Reading a minibinder interface on a polysaccharide deacetylase

A lone phenylalanine stands out among the charged, polar and aliphatic residues of this largely helical site. The target is a polysaccharide deacetylase from Methylococcales, possibly a single domain of it, and the binder is a 70-residue miniprotein. Every structure and outcome here is computed, and no affinity has been measured.

Target sequence: MANWLDAVREVLDNAVKPVRLFFRDDDAGWSNDRLYPLLDEFARSGMPIDLAVIPEALDQMLIDGLLFRHRQVQHLIGLHQHGYNHSNHESVGRKCEFGISRTKNQQKDDIAEGQKLLREAFGKALDPIFTPPWNRCTQDTVGCLEDLDFRLLSRDVTAAGLESSTLKQMPVHIDWSRIIKTSPDPLHELEQAIASNLGNNDLTGIMLHHADMDKENLKPLAELLTLFAGHSNVHGLLLRDTLG

Starting binder: SAIEGLSSSERRRFRARRLRVFEPAAVGFIEVLSELLEALREDPGDEKTRRKIIFFTEFHIHLSKILLTD

Predicted complex (target, then binder):
Amino acid sequence: MANWLDAVREVLDNAVKPVRLFFRDDDAGWSNDRLYPLLDEFARSGMPIDLAVIPEALDQMLIDGLLFRHRQVQHLIGLHQHGYNHSNHESVGRKCEFGISRTKNQQKDDIAEGQKLLREAFGKALDPIFTPPWNRCTQDTVGCLEDLDFRLLSRDVTAAGLESSTLKQMPVHIDWSRIIKTSPDPLHELEQAIASNLGNNDLTGIMLHHADMDKENLKPLAELLTLFAGHSNVHGLLLRDTLG
Amino acid sequence: SAIEGLSSSERRRFRARRLRVFEPAAVGFIEVLSELLEALREDPGDEKTRRKIIFFTEFHIHLSKILLTD
Repeated sequence: MANWLDAVREVLDNAVKPVRLFFRDDDAGWSNDRLYPLLDEFARSGMPIDLAVIPEALDQMLIDGLLFRHRQVQHLIGLHQHGYNHSNHESVGRKCEFGISRTKNQQKDDIAEGQKLLREAFGKALDPIFTPPWNRCTQDTVGCLEDLDFRLLSRDVTAAGLESSTLKQMPVHIDWSRIIKTSPDPLHELEQAIASNLGNNDLTGIMLHHADMDKENLKPLAELLTLFAGHSNVHGLLLRDTLG
Repeated sequence: SAIEGLSSSERRRFRARRLRVFEPAAVGFIEVLSELLEALREDPGDEKTRRKIIFFTEFHIHLSKILLTD
């Protein structure tokens, strides 16, 4: 048993109802050489994962690779839109592809073009879900998503509230890559963050970035996935499972 | 994999979960391969389809190795 996960195991052991969680990996289309080893760890454990795919970064090799995996085990892989080209349009402040520097119409043109590219590539495998690059967008962006028949917006829990009558909002709670990069004790901080969120949330989201995960950084994730896959109280979800 | 740190029942659940991935994956492989082979019969000179068959077969072998070994 990997001992860095003791607090997580304690929360799972003591759960009185299923512990619900989802994984979201951002930036599929970039660093695809690191995408497939991540997907292999999820396949090995039988745990589901949602991929936020950058439309402009699609190429035929990525399309074929993701469709083949989806065709084989479609209940374990979600595919959804990650912006358009992951460009920052803000000259100052927090990076954002869909921020205040561009009009609603400029945003909608990009989102619609990205949606078209992903529909052509993935067809019915594409979920009506949107993750904005840098987990930030504006109320204009929400209007674009509503106009384009998206059903779910996934940001992170630090993003300011946005209003919608039709979009579900399912944020990620844990930024794995940020903790690994910035913490003086990354595994302890991950353990505490995971245990706290699983104990306090109806649904917990864990955000990954495959581009930041080499072979060594995949080891703790593999250990966590092994614990989750073997535990009777864990219920891993795809985001589309929340659209009921 | 950290499978040695699991209890007997956790190991059994983990391995059962992998088998539930392998069986549909094998069916999916056969279905896609059949589609690609039919396309190749209709156009035997289609090098793109030949490359897809090779890529998909190699990927299925890789996935099977992951799912059938600890």

That phenylalanine is the target's Phe68, with Arg71 and Gln72 nearby. The binder's opening loop and the start of its first helix meet the target around Thr226 and Gly230. The first helix continues past the target's Arg44, Leu76 and Arg71, while the second covers Phe68, Gln72 and Asp40. Each mutant carries a swap in the binder and is compared with the baseline, the best design so far.

Is E10D bad news for binding? Prediction: no, it is neutral news. Glu10, in the binder's first helix, forms a salt bridge with the target's Arg9 and rests against Gly230. The shorter aspartate keeps the Gly230 contact and the negative charge but loses the bridge. Elsewhere, binder Phe59 settles against target Gln72, and binder Ala25 loses its backbone hydrogen bond to that glutamine. The direct bridge seems dispensable here, and the baseline stays.

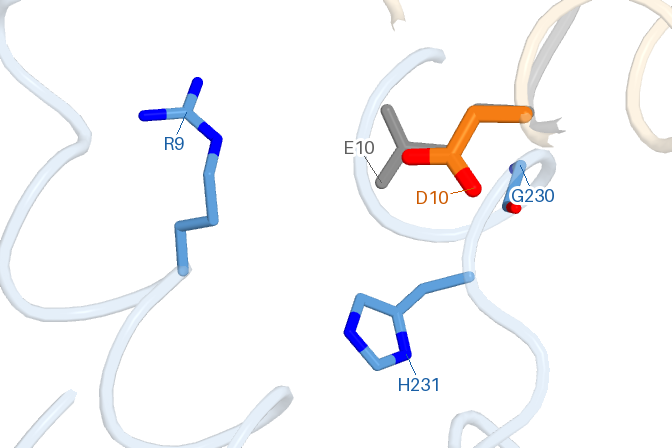
E10D near the target's Arg9, Gly230 and His231, with the old side chain gray, the new one orange and target residues blue. In every panel, a dashed line is a polar contact in that particular model; the description keeps to bonds found in a majority of the models.

What consequence does H60R have for binding? Prediction: it becomes weaker. His60, in the second helix, hydrogen-bonds to the target's Gln72. With arginine, the complex has no reliable modelled arrangement. A long, charged side chain may be unable to reproduce the compact ring's bonding geometry, and histidine stays.

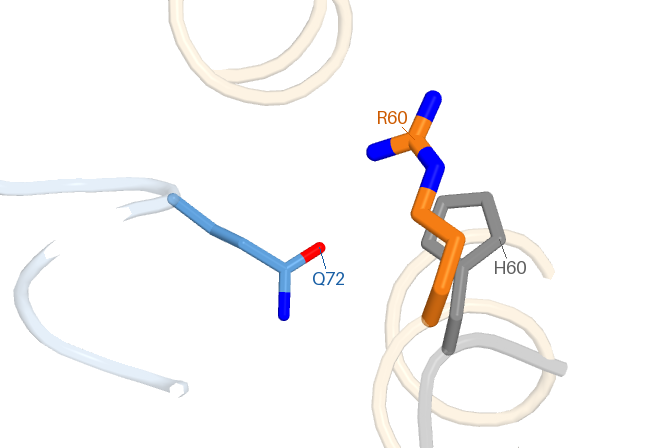
H60R beside the target's Gln72.

Does E4L leave the target bound more firmly than the baseline does? Prediction: no, about as firmly. Glu4, in the opening loop, only grazes the target's Met1, and leucine does the same. With so little contact, trading charge for hydrophobicity probably has little to act on. The swap is not kept.

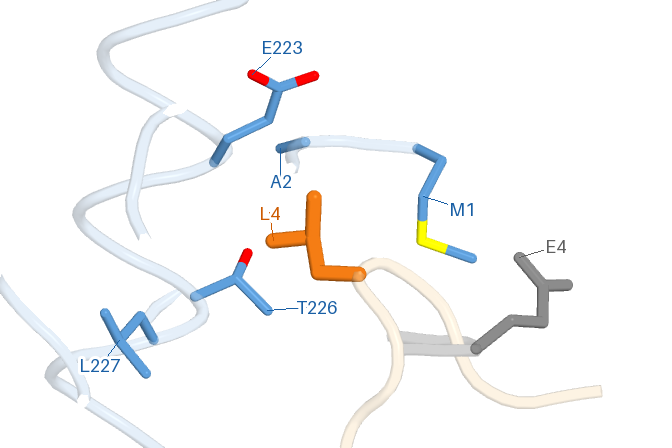
E4L with the target's Met1, Ala2, Glu223, Thr226 and Leu227, the old binder laid onto the new pose.

Weaker or stronger: the binder with A2P? Prediction: neither. The binder's Ala2 just brushes the target's Thr226, whereas proline's ring sits against it. This added contact at the tip of the loop brings no clear predicted gain, so alanine remains.

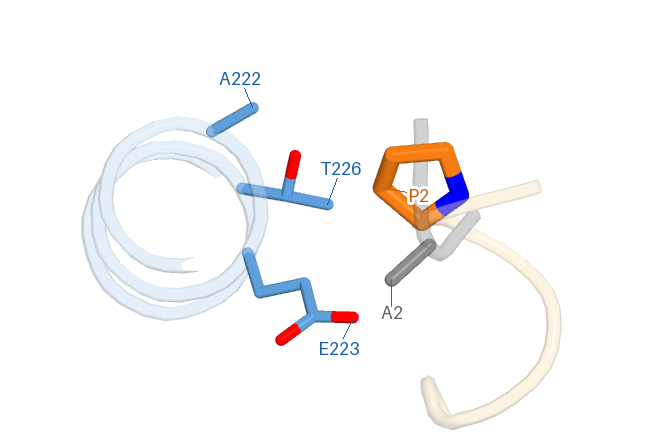
A2P near the target's Ala222, Glu223 and Thr226.

Suppose L6E were introduced: what would happen to binding? Prediction: it would probably weaken. Leu6, also in the loop, lies against the target's Thr226, while glutamate finds no lasting partner. A charged side chain presumably prefers water to the surface that leucine covers. The baseline keeps leucine.

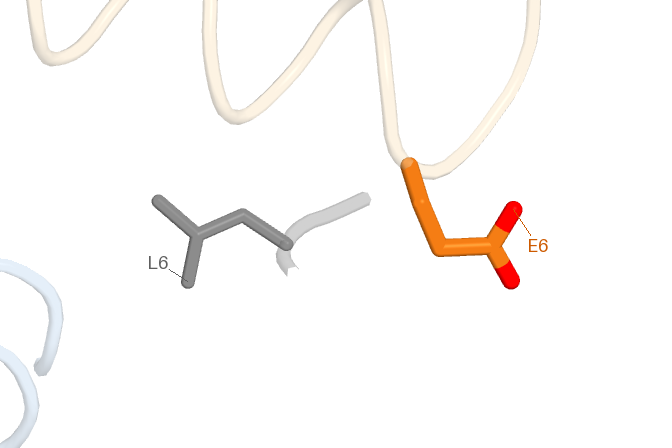
L6E with the old binder laid onto the new pose and no target residue near enough to be drawn.

Is A2S an upgrade over the baseline? Prediction: no, it is a sideways move. Serine adds a hydroxyl but, like alanine, hardly reaches the target's Thr226. Together with the proline mutant, this suggests a tolerant position. Alanine is retained.

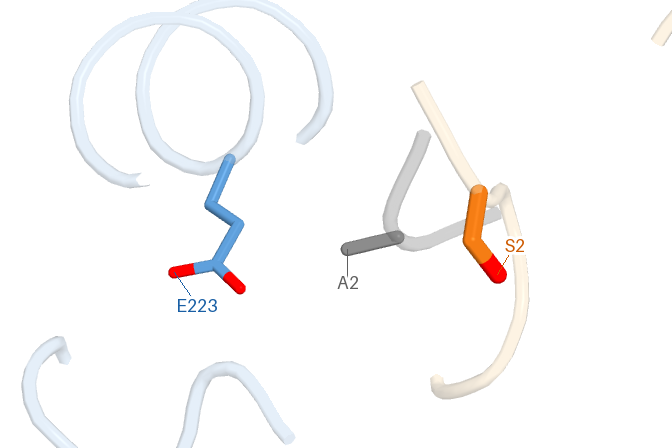
A2S near the target's Glu223.

Does R18Y spell trouble for binding? Prediction: yes, binding suffers greatly. Arg18, in the first helix, lies against the target's Arg44, and the tyrosine mutant yields no dependable pose. Despite their like charges, arginines can pack through their long stems or flat ends, which a stiff aromatic ring may fail to mimic here. Arginine stays.

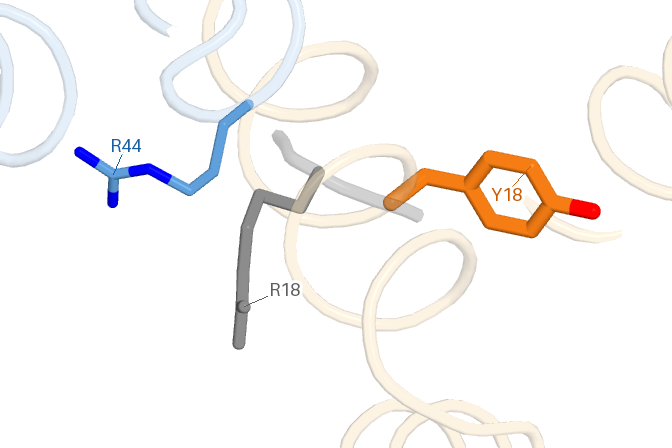
R18Y beside the target's Arg44.

What does L6T do to binding? Prediction: it becomes much weaker. Where Leu6 reaches the target's Thr226, threonine offers a shorter, partly polar side chain, and the binder can no longer be placed with confidence. Lost reach and lost nonpolar surface are plausible causes. The swap is dropped.

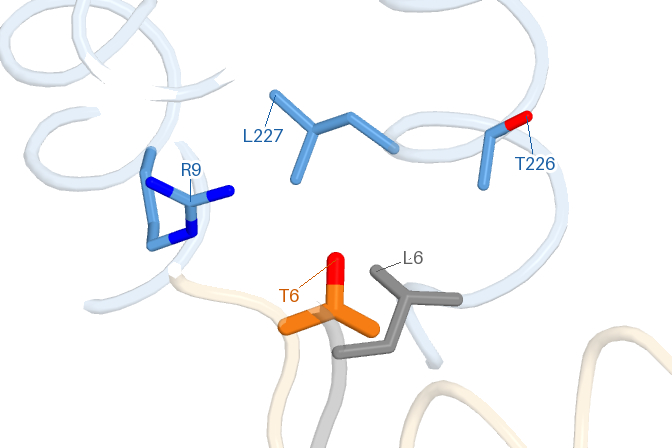
L6T with the target's Arg9, Thr226 and Leu227.

Is the target held more firmly with L63A? Prediction: no, far less firmly. Leu63, in the second helix, presses against the target's Gln72. Alanine leaves only a methyl group, and the modelled docking becomes uncertain. The leucine's bulk may fill space at the interface or support the binder's own helices, and it is kept.

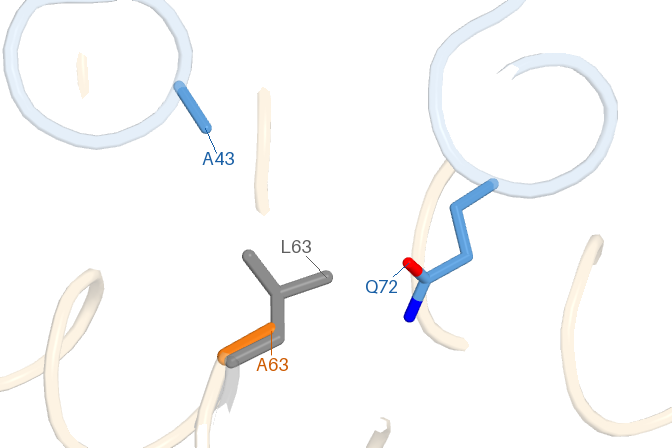
L63A with the target's Ala43 and Gln72.

Weaker or stronger: the binder with L6F? Prediction: weaker. Phenylalanine preserves leucine's contact with the target's Thr226 and also reaches Leu227, while binder Phe14 picks up target Arg44. These extra contacts do not explain the decline. The larger, flat ring may simply fit less well, and leucine remains.

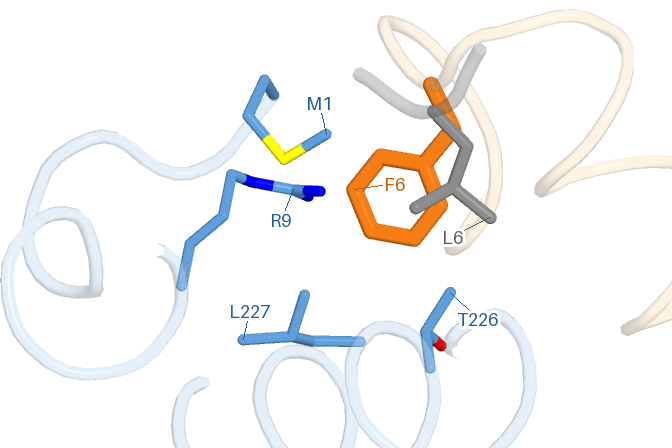
L6F among the target's Met1, Arg9, Thr226 and Leu227.

Suppose the binder carried L6S: how would binding respond? Prediction: it would probably weaken a great deal. Small, polar serine replaces the leucine resting on the target's Thr226, and no trustworthy pose emerges. With the glutamate, threonine and phenylalanine mutants, this points to a need for a nonpolar side chain of about leucine's size and shape. The baseline is unchanged.

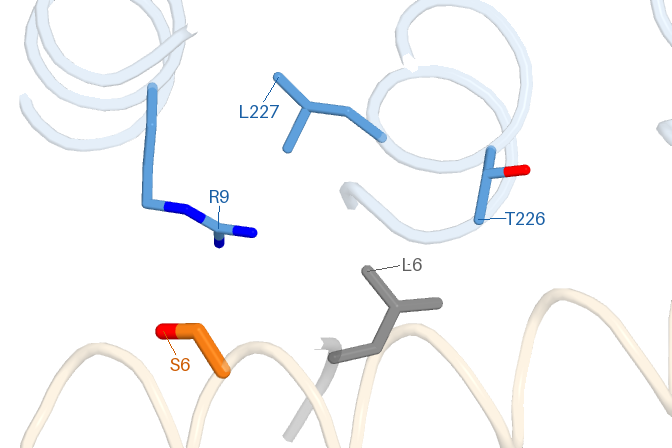
L6S with the target's Arg9, Thr226 and Leu227, the mutant laid onto the earlier design's pose.

Is E10F an upgrade for binding? Prediction: no, it is a downgrade. Phenylalanine cannot make Glu10's salt bridge to the target's Arg9, and the model leaves the binder's placement in doubt. Since aspartate is tolerated without that bridge, the missing charge or added bulk is the likelier cause. Glutamate stays.

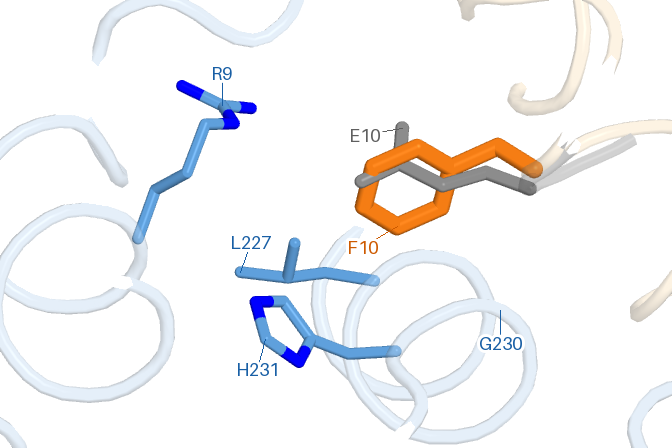
E10F near the target's Arg9, Leu227, Gly230 and His231.

Is F59Y bad news for binding? Prediction: no, very good news, as binding rises sharply. Phe59, in the second helix, only skims the target's Arg69, whereas tyrosine lies against both Arg69 and Gln72. Its hydroxyl lengthens the ring and may suit these polar neighbours, although no hydrogen bond from it is identified. The gain comes even though binder Arg17 loses contact with target Ser45, and binder Ala25 loses its backbone bond to Gln72. This mutant becomes the baseline.

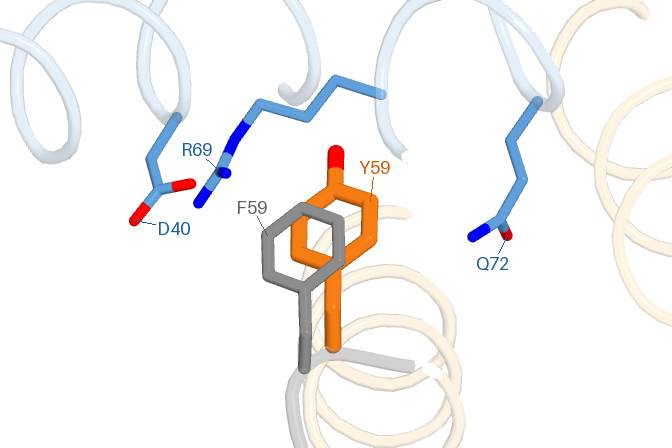
F59Y with the target's Asp40, Arg69 and Gln72.

What consequence does V21K have for binding? Prediction: it becomes weaker. Val21, in the first helix, rests on the target's Leu76, and lysine does too. Binder Glu31 even gains a salt bridge to target Arg71, and binder Leu63 meets target Val73. The contacts leave the decline unexplained, though a charge beside a hydrophobic patch could be costly. Valine is retained.

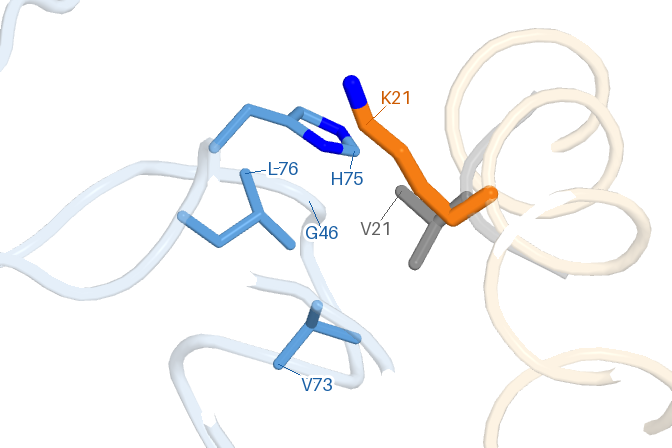
V21K near the target's Gly46, Val73, His75 and Leu76.

Does L67V leave the target bound more firmly? Prediction: no, less firmly. At this position in the second helix, both side chains scarcely meet the target's Ala43. Binder Glu31 gains a salt bridge to target Arg71, but binder Arg17 loses a hydrogen bond to the backbone of target Gly46. The effect may be indirect, since valine is smaller and suits helices less well. Leucine stays.

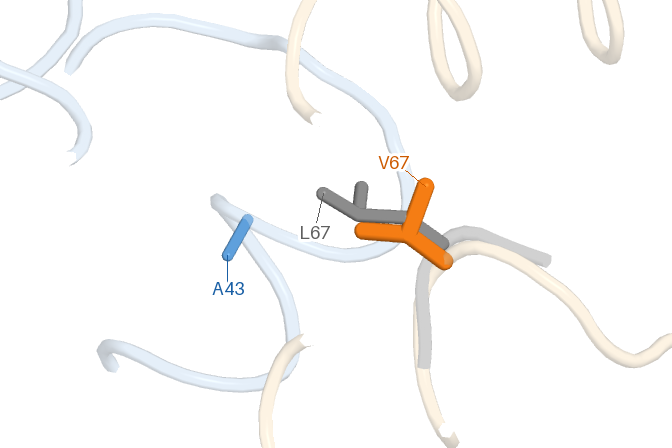
L67V beside the target's Ala43.

Weaker or stronger: the binder with E10N? Prediction: much weaker. Asparagine keeps Glu10's contact with the target's Gly230 but loses the salt bridge to Arg9. Aspartate, nearly the same shape, has the same contacts and does no predicted harm, albeit on the earlier baseline. That contrast suggests negative charge matters here even without a direct bridge. The swap is discarded.

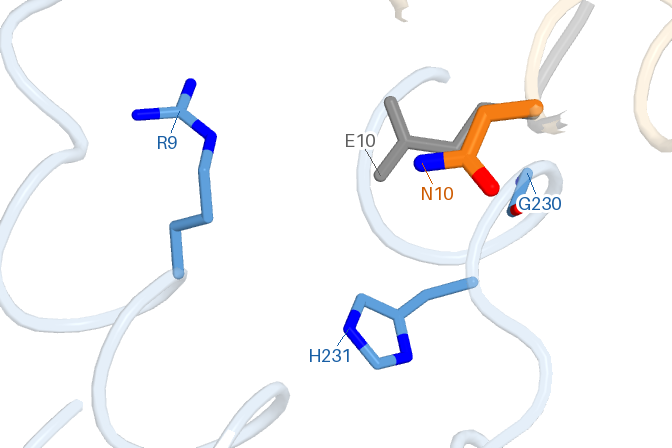
E10N near the target's Arg9, Gly230 and His231.

Suppose P24K were introduced: what would happen to binding? Prediction: it would likely improve. Pro24, in the first helix, makes only glancing contact with the target's Gln72, while lysine reaches over to lie against His75. The backbone of binder Gly5 also gains a hydrogen bond to target Arg9. Longer reach may help, as may removing a proline from a helix, and this mutant cannot separate the two. The swap is carried forward.

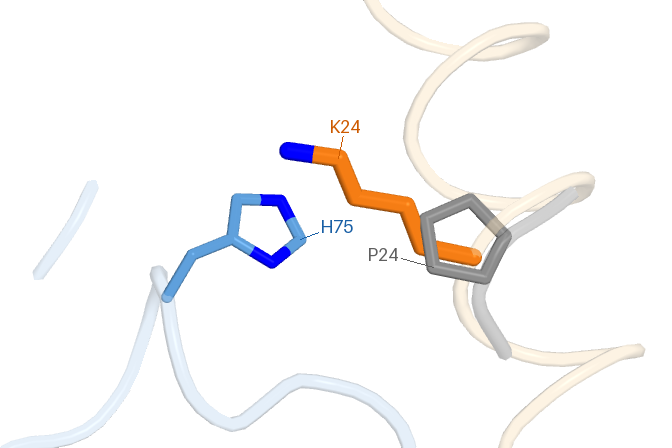
P24K beside the target's His75.

The best design overall is F59Y/P24K, which has a confidently modelled interface and is predicted to bind far better than the starting binder.

Final binder: SAIEGLSSSERRRFRARRLRVFEKAAVGFIEVLSELLEALREDPGDEKTRRKIIFFTEYHIHLSKILLTD

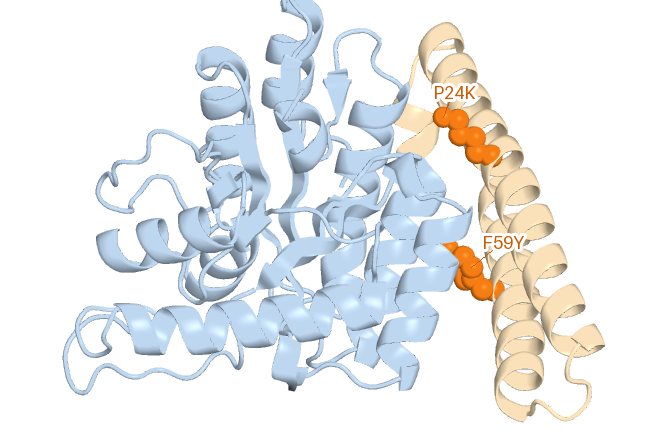
The whole final complex, with the target pale blue, the binder pale orange and the side chains that differ from the start as orange spheres.

What does this target want? Around its Arg69 and Gln72, the predictions favor tyrosine at binder position 59 and histidine at 60. They also favor leucine at 63 and 67, although neither shows a firm target contact in the final model. Along the first helix they favor an acidic residue at 10 near target Arg9, arginine at 18 against Arg44, valine at 21 against Leu76, and lysine over proline at 24 beside His75. In the loop, Leu6 suits target Thr226, while positions 2 and 4 tolerate the swaps tried.

Other modelled contacts go untested. Binder Arg13 and Arg17 hydrogen-bond to the target backbone, and Phe14 lies against target Ser45, Thr226 and Ala229. Binder Lys52, Phe55 and Phe56 cover target Phe68, Glu35 pairs with target Arg71, and His62 and Ile66 meet target Asp40.

The predictions argue against polar or aromatic replacements at 6, losing the charge at 10, tyrosine at 18, lysine at 21, arginine at 60, and trimming the leucines at 63 or 67. They favor side chains whose size and chemistry fit their neighbours, since extra contacts alone do not reliably improve predicted binding.